# Design review: a nanobody against an Htaa domain-containing protein

## The target and its site

The target is an Htaa domain-containing protein from Actinomycetes, and the sequence shown may be only one domain of it. The binder is a nanobody. Everything here is computed: a model predicts each complex and scores its interface, and nothing has been measured. Residues are numbered sequentially along each chain, not by an antibody scheme.

Target sequence: MTDATAASQELPTGLLWGLKASFLQYLSRLPDAKHSVDRGAVLGSEGRLLFPTDSLADYDAEIGTGTLRFAGDVRFPGHFGALFLMLVDPWVTITEGGATLSIADPATYPALDRRLTLLDLEPRPWVEHLGARLYPPMTATLRAEGVPLFNDVYQAGEPFDPVNLRVVV

Starting binder sequence: QVQLVESGGGLVQPGRSLRLSCAASGYTLSRGATAWYRQAPGKQRELVASIASYGSTYYADSVKGRFTISRDNGKNTVYLQMNSLKPEDTAVYYCNVPFKDYWGQGTQVTVSS

Structure prediction before any mutation:
């Protein structure tokens, strides 16, 4: 019953992520909060972010480890410039010891050659469904490196919304 | 104990420059945004400029092109460079960490002939 295939109903291909519900509620109360999406990213009606698959070249599909690269640029400016969250090109790296989600480092943007490792993820076994590989929701926690992006409101270890992957290998 | 200490204010003639400093102790400014506010006599406190944790900046329309906010992480200090000062810039200037609600005591800037 909790099989990712049984629970997944028309899940789009890519990385699907709700970010953090309390943060999105905070944004909804700001009179000057905006958002933008670019390079294929989508913000859905239920507040979920979708980042399309970019490359699986560094992902070993036989073993299920390596780096899954997703593309897109999602930004949340607000609070008269004091809030400026920029989520660019998330990558999920899965190893035998765990998994992480990184983004292009906003401190060096527009250079895209550095990563900020934003989340620890708890990896889950994938399943196959209709020609796609689905990772069930991976629980996510904020890493220390991500604390400044949220203005020190959340500390390292803070739970974030789980990360869902659906990819064609 | 978190302290934000502003300095660099004073009396200057119109057209001149001042540089305000906000030094923090007990809190690392790069963990979040820092802002400068000002309050002129009889007016509400207003945002002047802000700098995000990773360096992007914002300015009120009244100061764009004349004021520059910056941060020196090594000194845990945020600056406001104020060029081409006008009498309407006369105010007490406050340093603020908006998401933690930390405020300094303020520094007076007076622009007068």
């Amino acid at each position: 019953m909790t099989d990712a295939t049984a629970a997944s109903q028309e899940l789009p291909t890519g990385l699907l992520w709700g970010l953090k519900a309390s943060f999105l509620q905070y944004l909804s109360r700001l009179p000057d909060a905006k958002h933008s999406v670019d390079r294929g990213a989508v913000l859905g009606s239920e507040g979920r972010l979708l980042f399309p698959t970019d490359s699986l070249a560094d992902y070993d599909a036989e073993i299920g480890t390596g780096t899954l690269r997703f593309a897109g640029d999602v930004r949340f400016p607000g609070h008269f410039g004091a809030l400026f969250l920029m989520l660019v090109d998330p990558w999920v790296t899965i190893t035998e010891g765990g998994a992480t989600l990184s983004i292009a480092d906003p401190a060096t943007y527009p250079a895209l050659d550095r990563r900020l490792t934003l989340l620890d993820l708890e990896p889950r076994p994938w399943v196959e469904h209709l020609g796609a590989r689905l990772y069930p929701p991976m629980t996510a926690t904020l890493r220390a490196e991500g604390v400044p992006l949220f203005n020190d409101v959340y500390q390292a270890g803070e739970p974030f919304d789980p990360v869902n992957l659906r990819v064609v290998v | 104990q978190v302290q934000l200490v502003e300095s660099g204010g004073g009396l200057v003639q119109p057209g001149r420059s001042l540089r305000l400093s906000c030094a923090a102790s007990g809190y690392t400014l790069s963990r979040g945004a820092t802002a400068w506010y000002r309050q002129a006599p009889g007016k509400q406190r207003e945002l002047v400029a802000s700098i995000a944790s990773y360096g992007s900046t914002y300015y009120a329309d009244s100061v764009k092109g004349r004021f520059t906010i910056s941060r020196d992480n090594g000194k845990n200090t945020v600056y406001l460079q104020m060029n081409s000062l006008k009498p309407e810039d006369t105010a007490v200037y406050y340093c603020n960490v908006p998401f933690k609600d930390y405020w300094g005591q303020g520094t007076q800037v007076t622009v007068s002939s």

The site combines a greasy patch with a polar, acidic edge. The target's strand residues Ala82, Leu83 and Phe84 run through it, flanked by His79, Phe80 and Gly81, by Pro106 and Ala107, and by Tyr26 from a helix. At the edge lie Pro148, Asn151, Asp152 and Gln155.

In the starting model, the binder's Arg31 and Lys100 both form salt bridges with the target's Asp152. The binder's Tyr54 and Phe99 fill greasy parts of the site, while its Ser50 and Ser53 hydrogen-bond to target backbone. This sequence is the first parent sequence; each variant below is compared with the parent sequence of its moment.

## F99L

Taken alone, the F99L variant may well bind the target far less tightly than the parent sequence, which stays in place. In the parent sequence, the CDR3 residue Phe99 packs against the target's Tyr26, His79, Ala82, Asn151 and Val153. With leucine, the model finds no reliable placement for the binder. A likely reason is that leucine is smaller and lacks the aromatic ring, so it fills this pocket less well in this sequence.

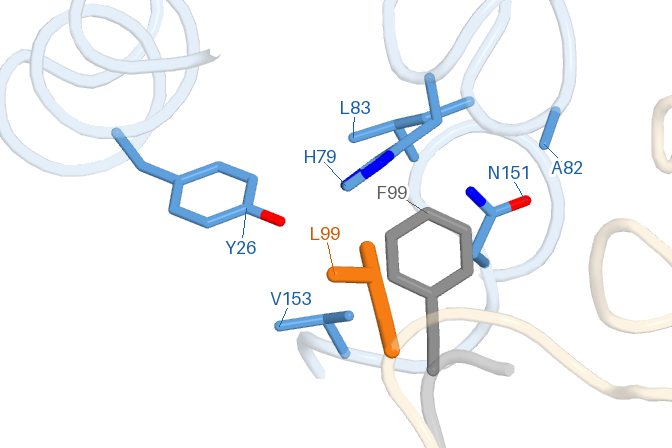
F99L, with the old side chain in gray, the new one in orange and target residues including Tyr26, Leu83 and Val153 in blue. These views use one predicted model apiece and draw its polar contacts as dashes; the text goes by what most predictions agree on, which may be fewer bonds.

## Y54D

If Y54D is made, binding to the target is likely to be much poorer, so the mutation is not kept. Tyr54, in CDR2, packs on the target's Phe84, Pro106 and Ala107, and its side chain hydrogen-bonds to the backbone of Phe84. The aspartate variant has no dependable predicted pose. Its negative charge probably suits such greasy surroundings badly.

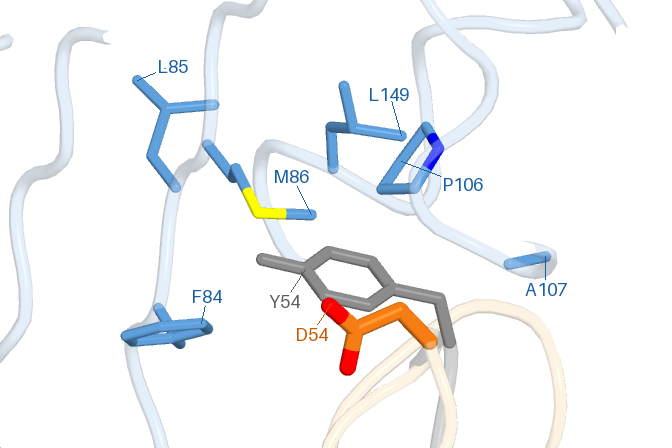
Y54D laid onto the earlier design's pose, near the target's Phe84, Met86, Pro106 and Ala107.

## R31K and G32Y

Together, R31K and G32Y are predicted to render the binder much less potent at binding the target, and the parent sequence stands. Arg31, in CDR1, holds the target's Asp152 through a salt bridge and a backbone-to-backbone hydrogen bond, and also hydrogen-bonds to Gln155. Its neighbor Gly32 only grazes Asn151. The model cannot place this variant with confidence. Lysine keeps the positive charge, so charge alone does not seem to be enough, but the bulky tyrosine may equally be at fault.

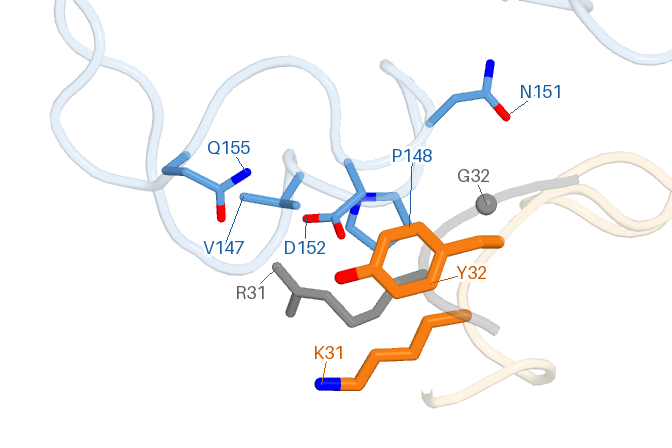
R31K and G32Y laid onto the earlier design's pose, near the target's Pro148, Asn151, Asp152 and Gln155.

## Y54L and S56R

Were the binder to take on Y54L and S56R, the predicted result would be a large loss of binding. Neither mutation is carried forward. Tyr54 has the contacts with Phe84, Pro106 and Ala107 described above, while Ser56 makes only marginal contact with Phe84. No trustworthy pose emerges for the pair. Leucine is greasy but not aromatic, which may matter against this surface; the added arginine could also contribute, and the two effects cannot be separated.

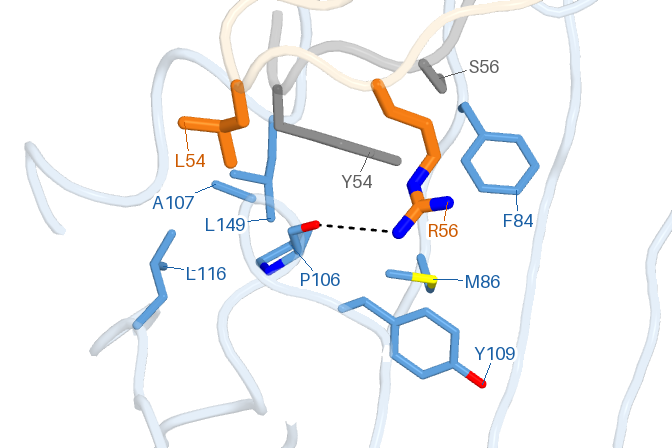
Y54L and S56R, near the target's Phe84, Met86, Pro106 and Tyr109.

## R31T and Y58N

The variant with R31T and Y58N may well bind the target far less tightly than the parent sequence, which is retained. Threonine has no charge to pair with the target's Asp152, a plausible part of the loss. At the other position, Tyr58 of CDR2 packs on the target's Phe80 and Gly81, and asparagine offers a smaller, more polar side chain. The predicted pose is unreliable, and the shares of the two mutations remain unknown.

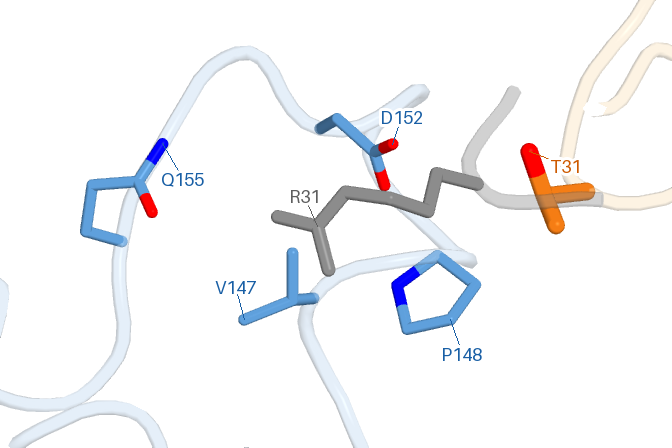
R31T, near the target's Val147, Pro148, Asp152 and Gln155.

## A52Q and Y54F

If A52Q and Y54F are made together, binding to the target is likely to be better, and both enter the parent sequence. Ala52 had only slight contact with the target's Gly81 and Ala82. Gln52 hydrogen-bonds through its side chain to the backbone of Ala82 and packs on Phe84. Phe54 gives up tyrosine's hydrogen bond but keeps the packing on Phe84, Pro106 and Ala107 and adds Met86. Nearby, the binder's Leu47 and Ser50 shift their contacts from Phe80 toward Gly81. The gain may reflect a polar side chain meeting exposed strand backbone while a ring stays in the greasy patch, though neither mutation can claim it alone.

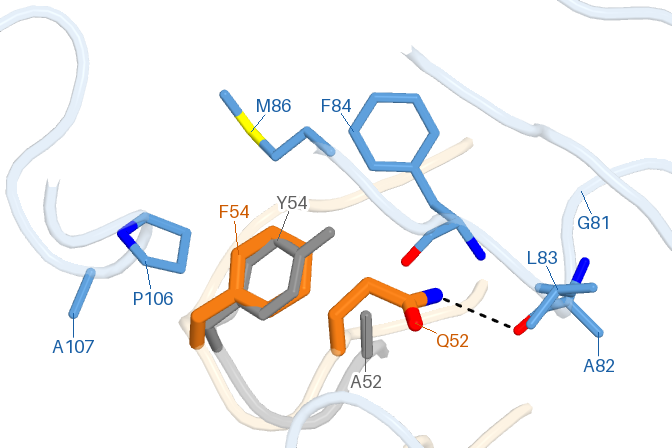
A52Q and Y54F, near the target's Ala82, Phe84, Met86, Pro106 and Ala107.

## G32L and F54Y

Together, G32L and F54Y are predicted to render the binder less potent at binding the target; the parent sequence keeps Gly32 and Phe54. Tyr54 recovers the hydrogen bond to the backbone of Phe84 but loses its packing on Phe84 and Met86. Leu32 packs on the target's Asn151 and Asp152, yet the binder's Arg31 loses its salt bridge, hydrogen bond and packing at Asp152. Losing that charge pairing is the likelier cause, although the change at position 54 may add to it.

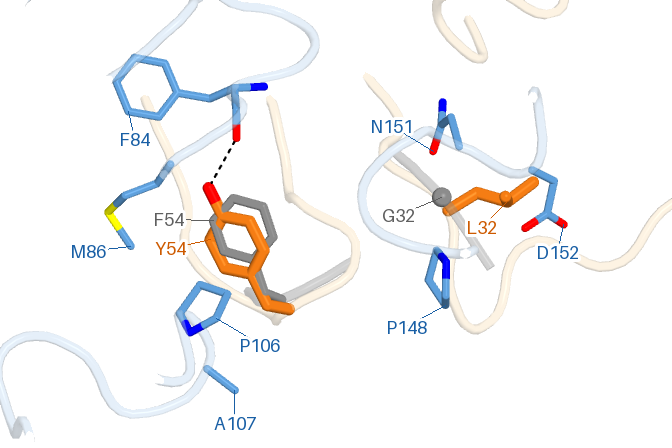
G32L and F54Y, near the target's Phe84, Met86, Asn151 and Asp152.

## S30T and R31S

Were the binder to take on S30T and R31S, the predicted result would be a large loss of binding, so neither is adopted. Ser30 sits at the rim of the site, with little more than a touch on the target's Pro148. Arg31 is the residue paired with Asp152, and serine is uncharged and much shorter. The model gives no firm pose. The lost charge probably matters, but S30T was not tested separately.

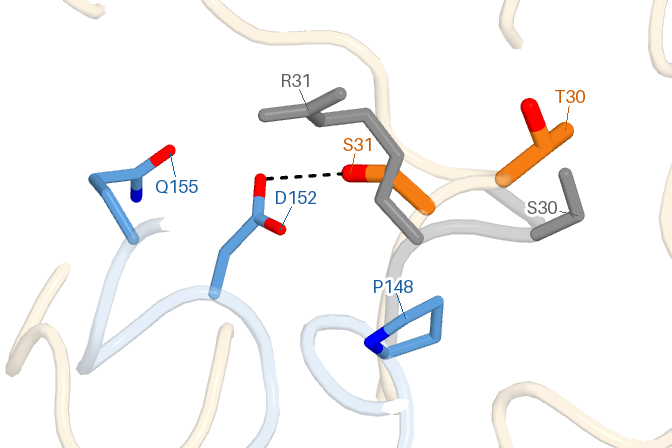
S30T and R31S, near the target's Pro148, Asp152 and Gln155.

## S30N

Taken alone, the S30N variant may well bind the target more tightly than the parent sequence, and Asn30 is carried forward. The contacts do not explain why. Like the serine before it, the asparagine makes only fleeting contact with the target's Pro148, and no other contact is seen to change.

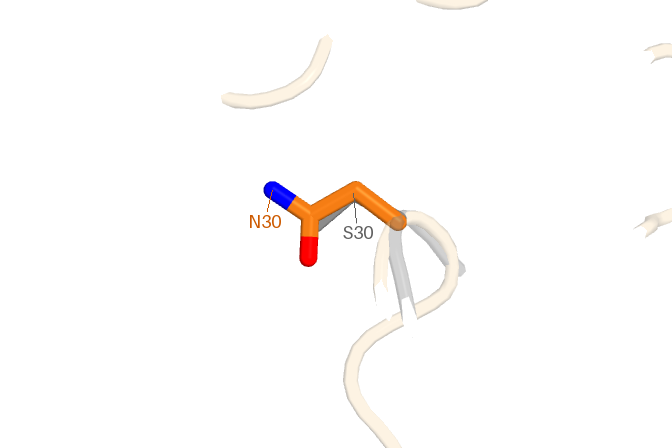
S30N, with no target residue close enough to be drawn.

## F99L and D101G

If F99L and D101G are made together, binding to the target is likely to be better, and both join the parent sequence. Leu99 keeps the packing of Phe99 on the target's Tyr26, Leu83, Asn151 and Val153, losing only His79. Position 101 has no steady target contact before or after. Elsewhere in the binder, Arg31 gains a hydrogen bond to Gln155, Ser50 packs on Ala82 and Gln52 packs on Leu83. Leucine is evidently greasy enough for the pocket here, although F99L alone did badly in the starting sequence. Whether D101G or the other mutations made since then account for the difference is not resolved.

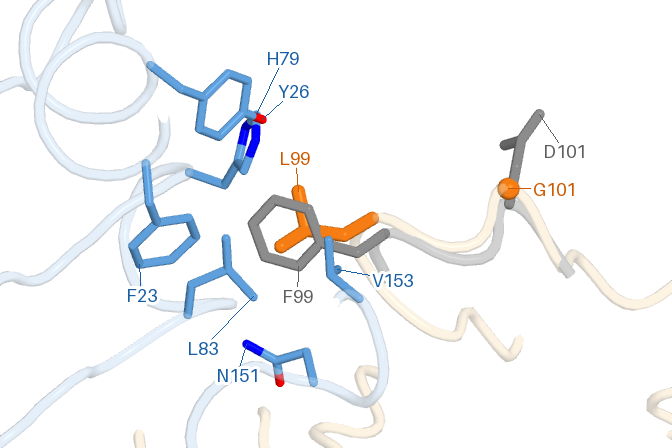
F99L and D101G, near the target's Tyr26, His79, Leu83, Asn151 and Val153.

## S53Y and S56V

Together, S53Y and S56V are predicted to render the binder much less potent at binding the target, and the parent sequence is unchanged. Ser53, in CDR2, hydrogen-bonds through its side chain to the backbone of the target's Pro148 and packs on that residue. Tyr53 still packs on Pro148 and reaches Leu149, but the hydrogen bond is gone. Val56, like Ser56, has only a weak brush with Phe84. The larger side chain at 53 may fit poorly, though the pairing leaves this unproven.

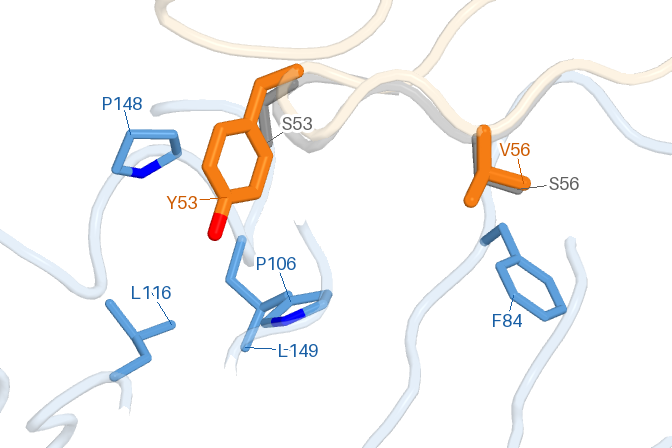
S53Y and S56V, near the target's Phe84, Pro148 and Leu149.

## S50M

Were the binder to take on S50M, the predicted result would be a large loss of binding, and Ser50 remains. Its side chain hydrogen-bonds to the backbone of the target's Gly81 and packs on Ala82. Methionine leaves the model without a credible pose. This mutation stands alone, so the loss belongs to it; a longer, greasy side chain probably cannot replace a small polar one here.

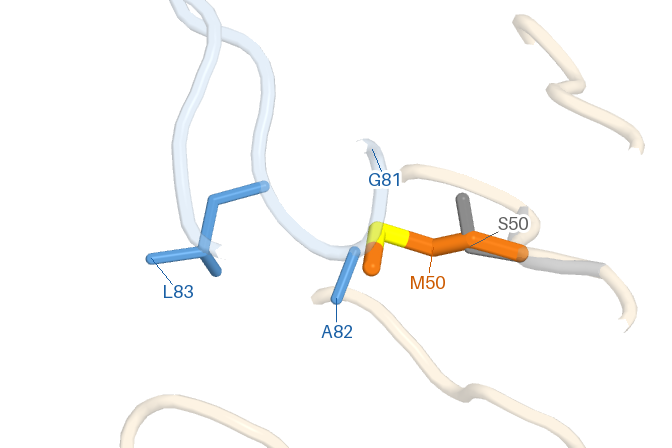
S50M laid onto the earlier design's pose, near the target's Gly81, Ala82 and Leu83.

## S53G and L99I

The variant with S53G and L99I may well bind the target far less tightly than the parent sequence, which is kept. Glycine has no side chain to hydrogen-bond to the backbone of the target's Pro148, which may explain part of the loss. Isoleucine is as greasy as leucine but branches differently, in a position that packs on Tyr26, Leu83, Asn151 and Val153. The pose is uncertain, and so is each mutation's share.

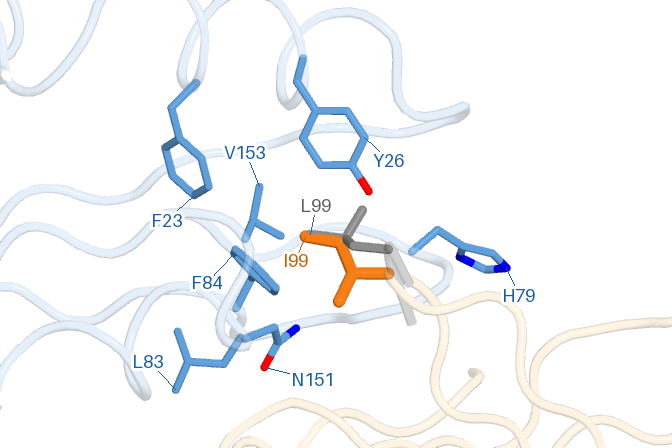
L99I, near the target's Phe23, Tyr26, Leu83 and Val153.

## S56W

If S56W is made, binding to the target is likely to be comparable, and the parent sequence retains Ser56. Tryptophan turns a faint contact with Phe84 into packing on the target's Phe84, Met86 and Tyr109. That extra aromatic surface brings no predicted gain, and the contacts do not show what offsets it.

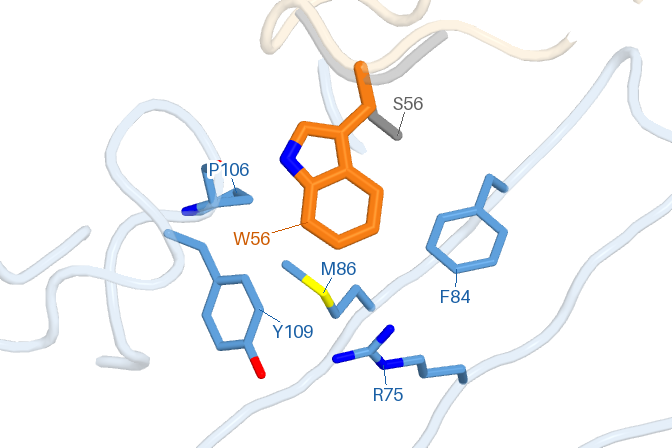
S56W, near the target's Phe84, Met86, Pro106 and Tyr109.

## R31T and Q52L

Together, R31T and Q52L are predicted to render the binder much less potent at binding the target, and neither is retained. Arg31 again gives up its charge opposite Asp152. Gln52 hydrogen-bonds through its side chain to the backbone of the target's Ala82 and Phe84, which leucine cannot do. Either loss could contribute to the lack of a stable predicted pose.

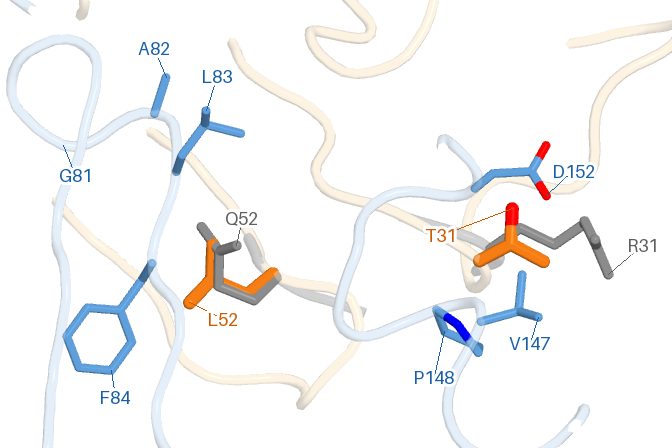
R31T and Q52L laid onto the earlier design's pose, near the target's Ala82, Leu83, Phe84 and Asp152.

## G32I

Were the binder to take on G32I, the predicted result would be a large loss of binding, and Gly32 stays. Ile32 packs on the target's Asn151 and Asp152, and the binder's Tyr27 and Pro98 gain contacts nearby. Arg31, however, loses its salt bridge, hydrogen bond and packing at Asp152. Because the mutation is tested alone, the loss can be assigned to it; bulk at position 32 probably disturbs Arg31.

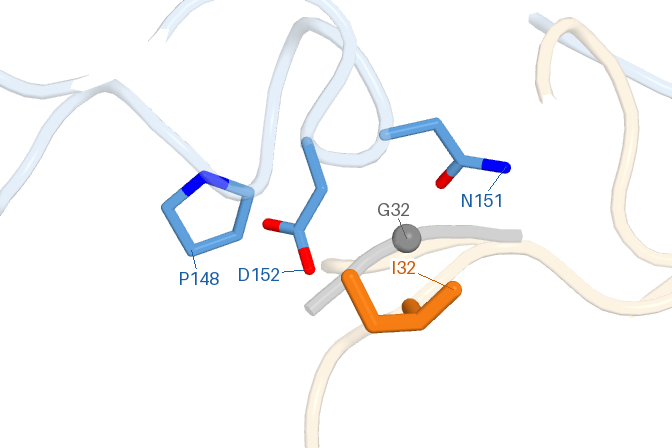
G32I, near the target's Pro148, Asn151 and Asp152.

## The final sequence

The best design carries S30N, A52Q, Y54F, F99L and D101G, and is predicted to bind far better than the starting sequence.

Final binder sequence: QVQLVESGGGLVQPGRSLRLSCAASGYTLNRGATAWYRQAPGKQRELVASIQSFGSTYYADSVKGRFTISRDNGKNTVYLQMNSLKPEDTAVYYCNVPLKGYWGQGTQVTVSS

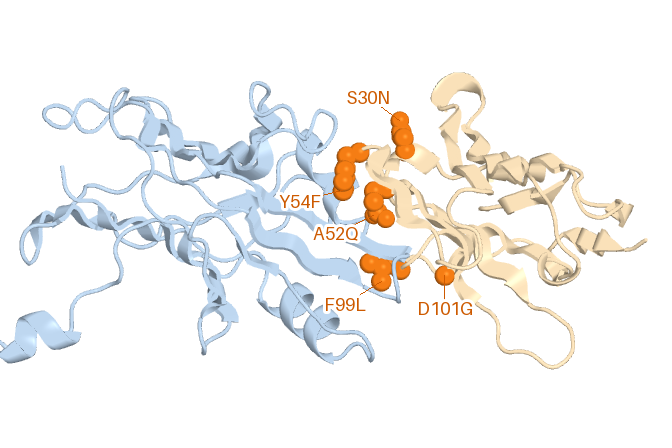
The whole final complex, with the target in pale blue, the binder in pale orange and the side chains that differ from the start as orange spheres.

## What this target wants from a binder

The predictions favor a positive charge facing the target's Asp152. Arg31 and Lys100 supply it, and every variant that replaces Arg31 does far worse, though always with a second mutation present. Position 32 is best left as glycine: isoleucine alone is strongly disfavored, and variants with leucine or tyrosine also lose.

Along the target's strand, small or polar side chains that reach the backbone look best. Ser50 has the clearest support, since S50M fails alone. Ser53 and Gln52 appear to play similar roles, but their replacements were tested only in pairs.

Position 54 favors an aromatic ring against Phe84, Pro106 and Ala107; aspartate should be avoided, and leucine looks poor in its one pairing. Position 99 needs a greasy side chain, but the choice depends on the surrounding sequence. Tyr58 is probably worth keeping, on weaker evidence.

At the rim, Asn30 is favored for reasons the contacts do not reveal, and position 56 tolerates tryptophan without benefit. More contact is not, by itself, a sign of a better predicted binder.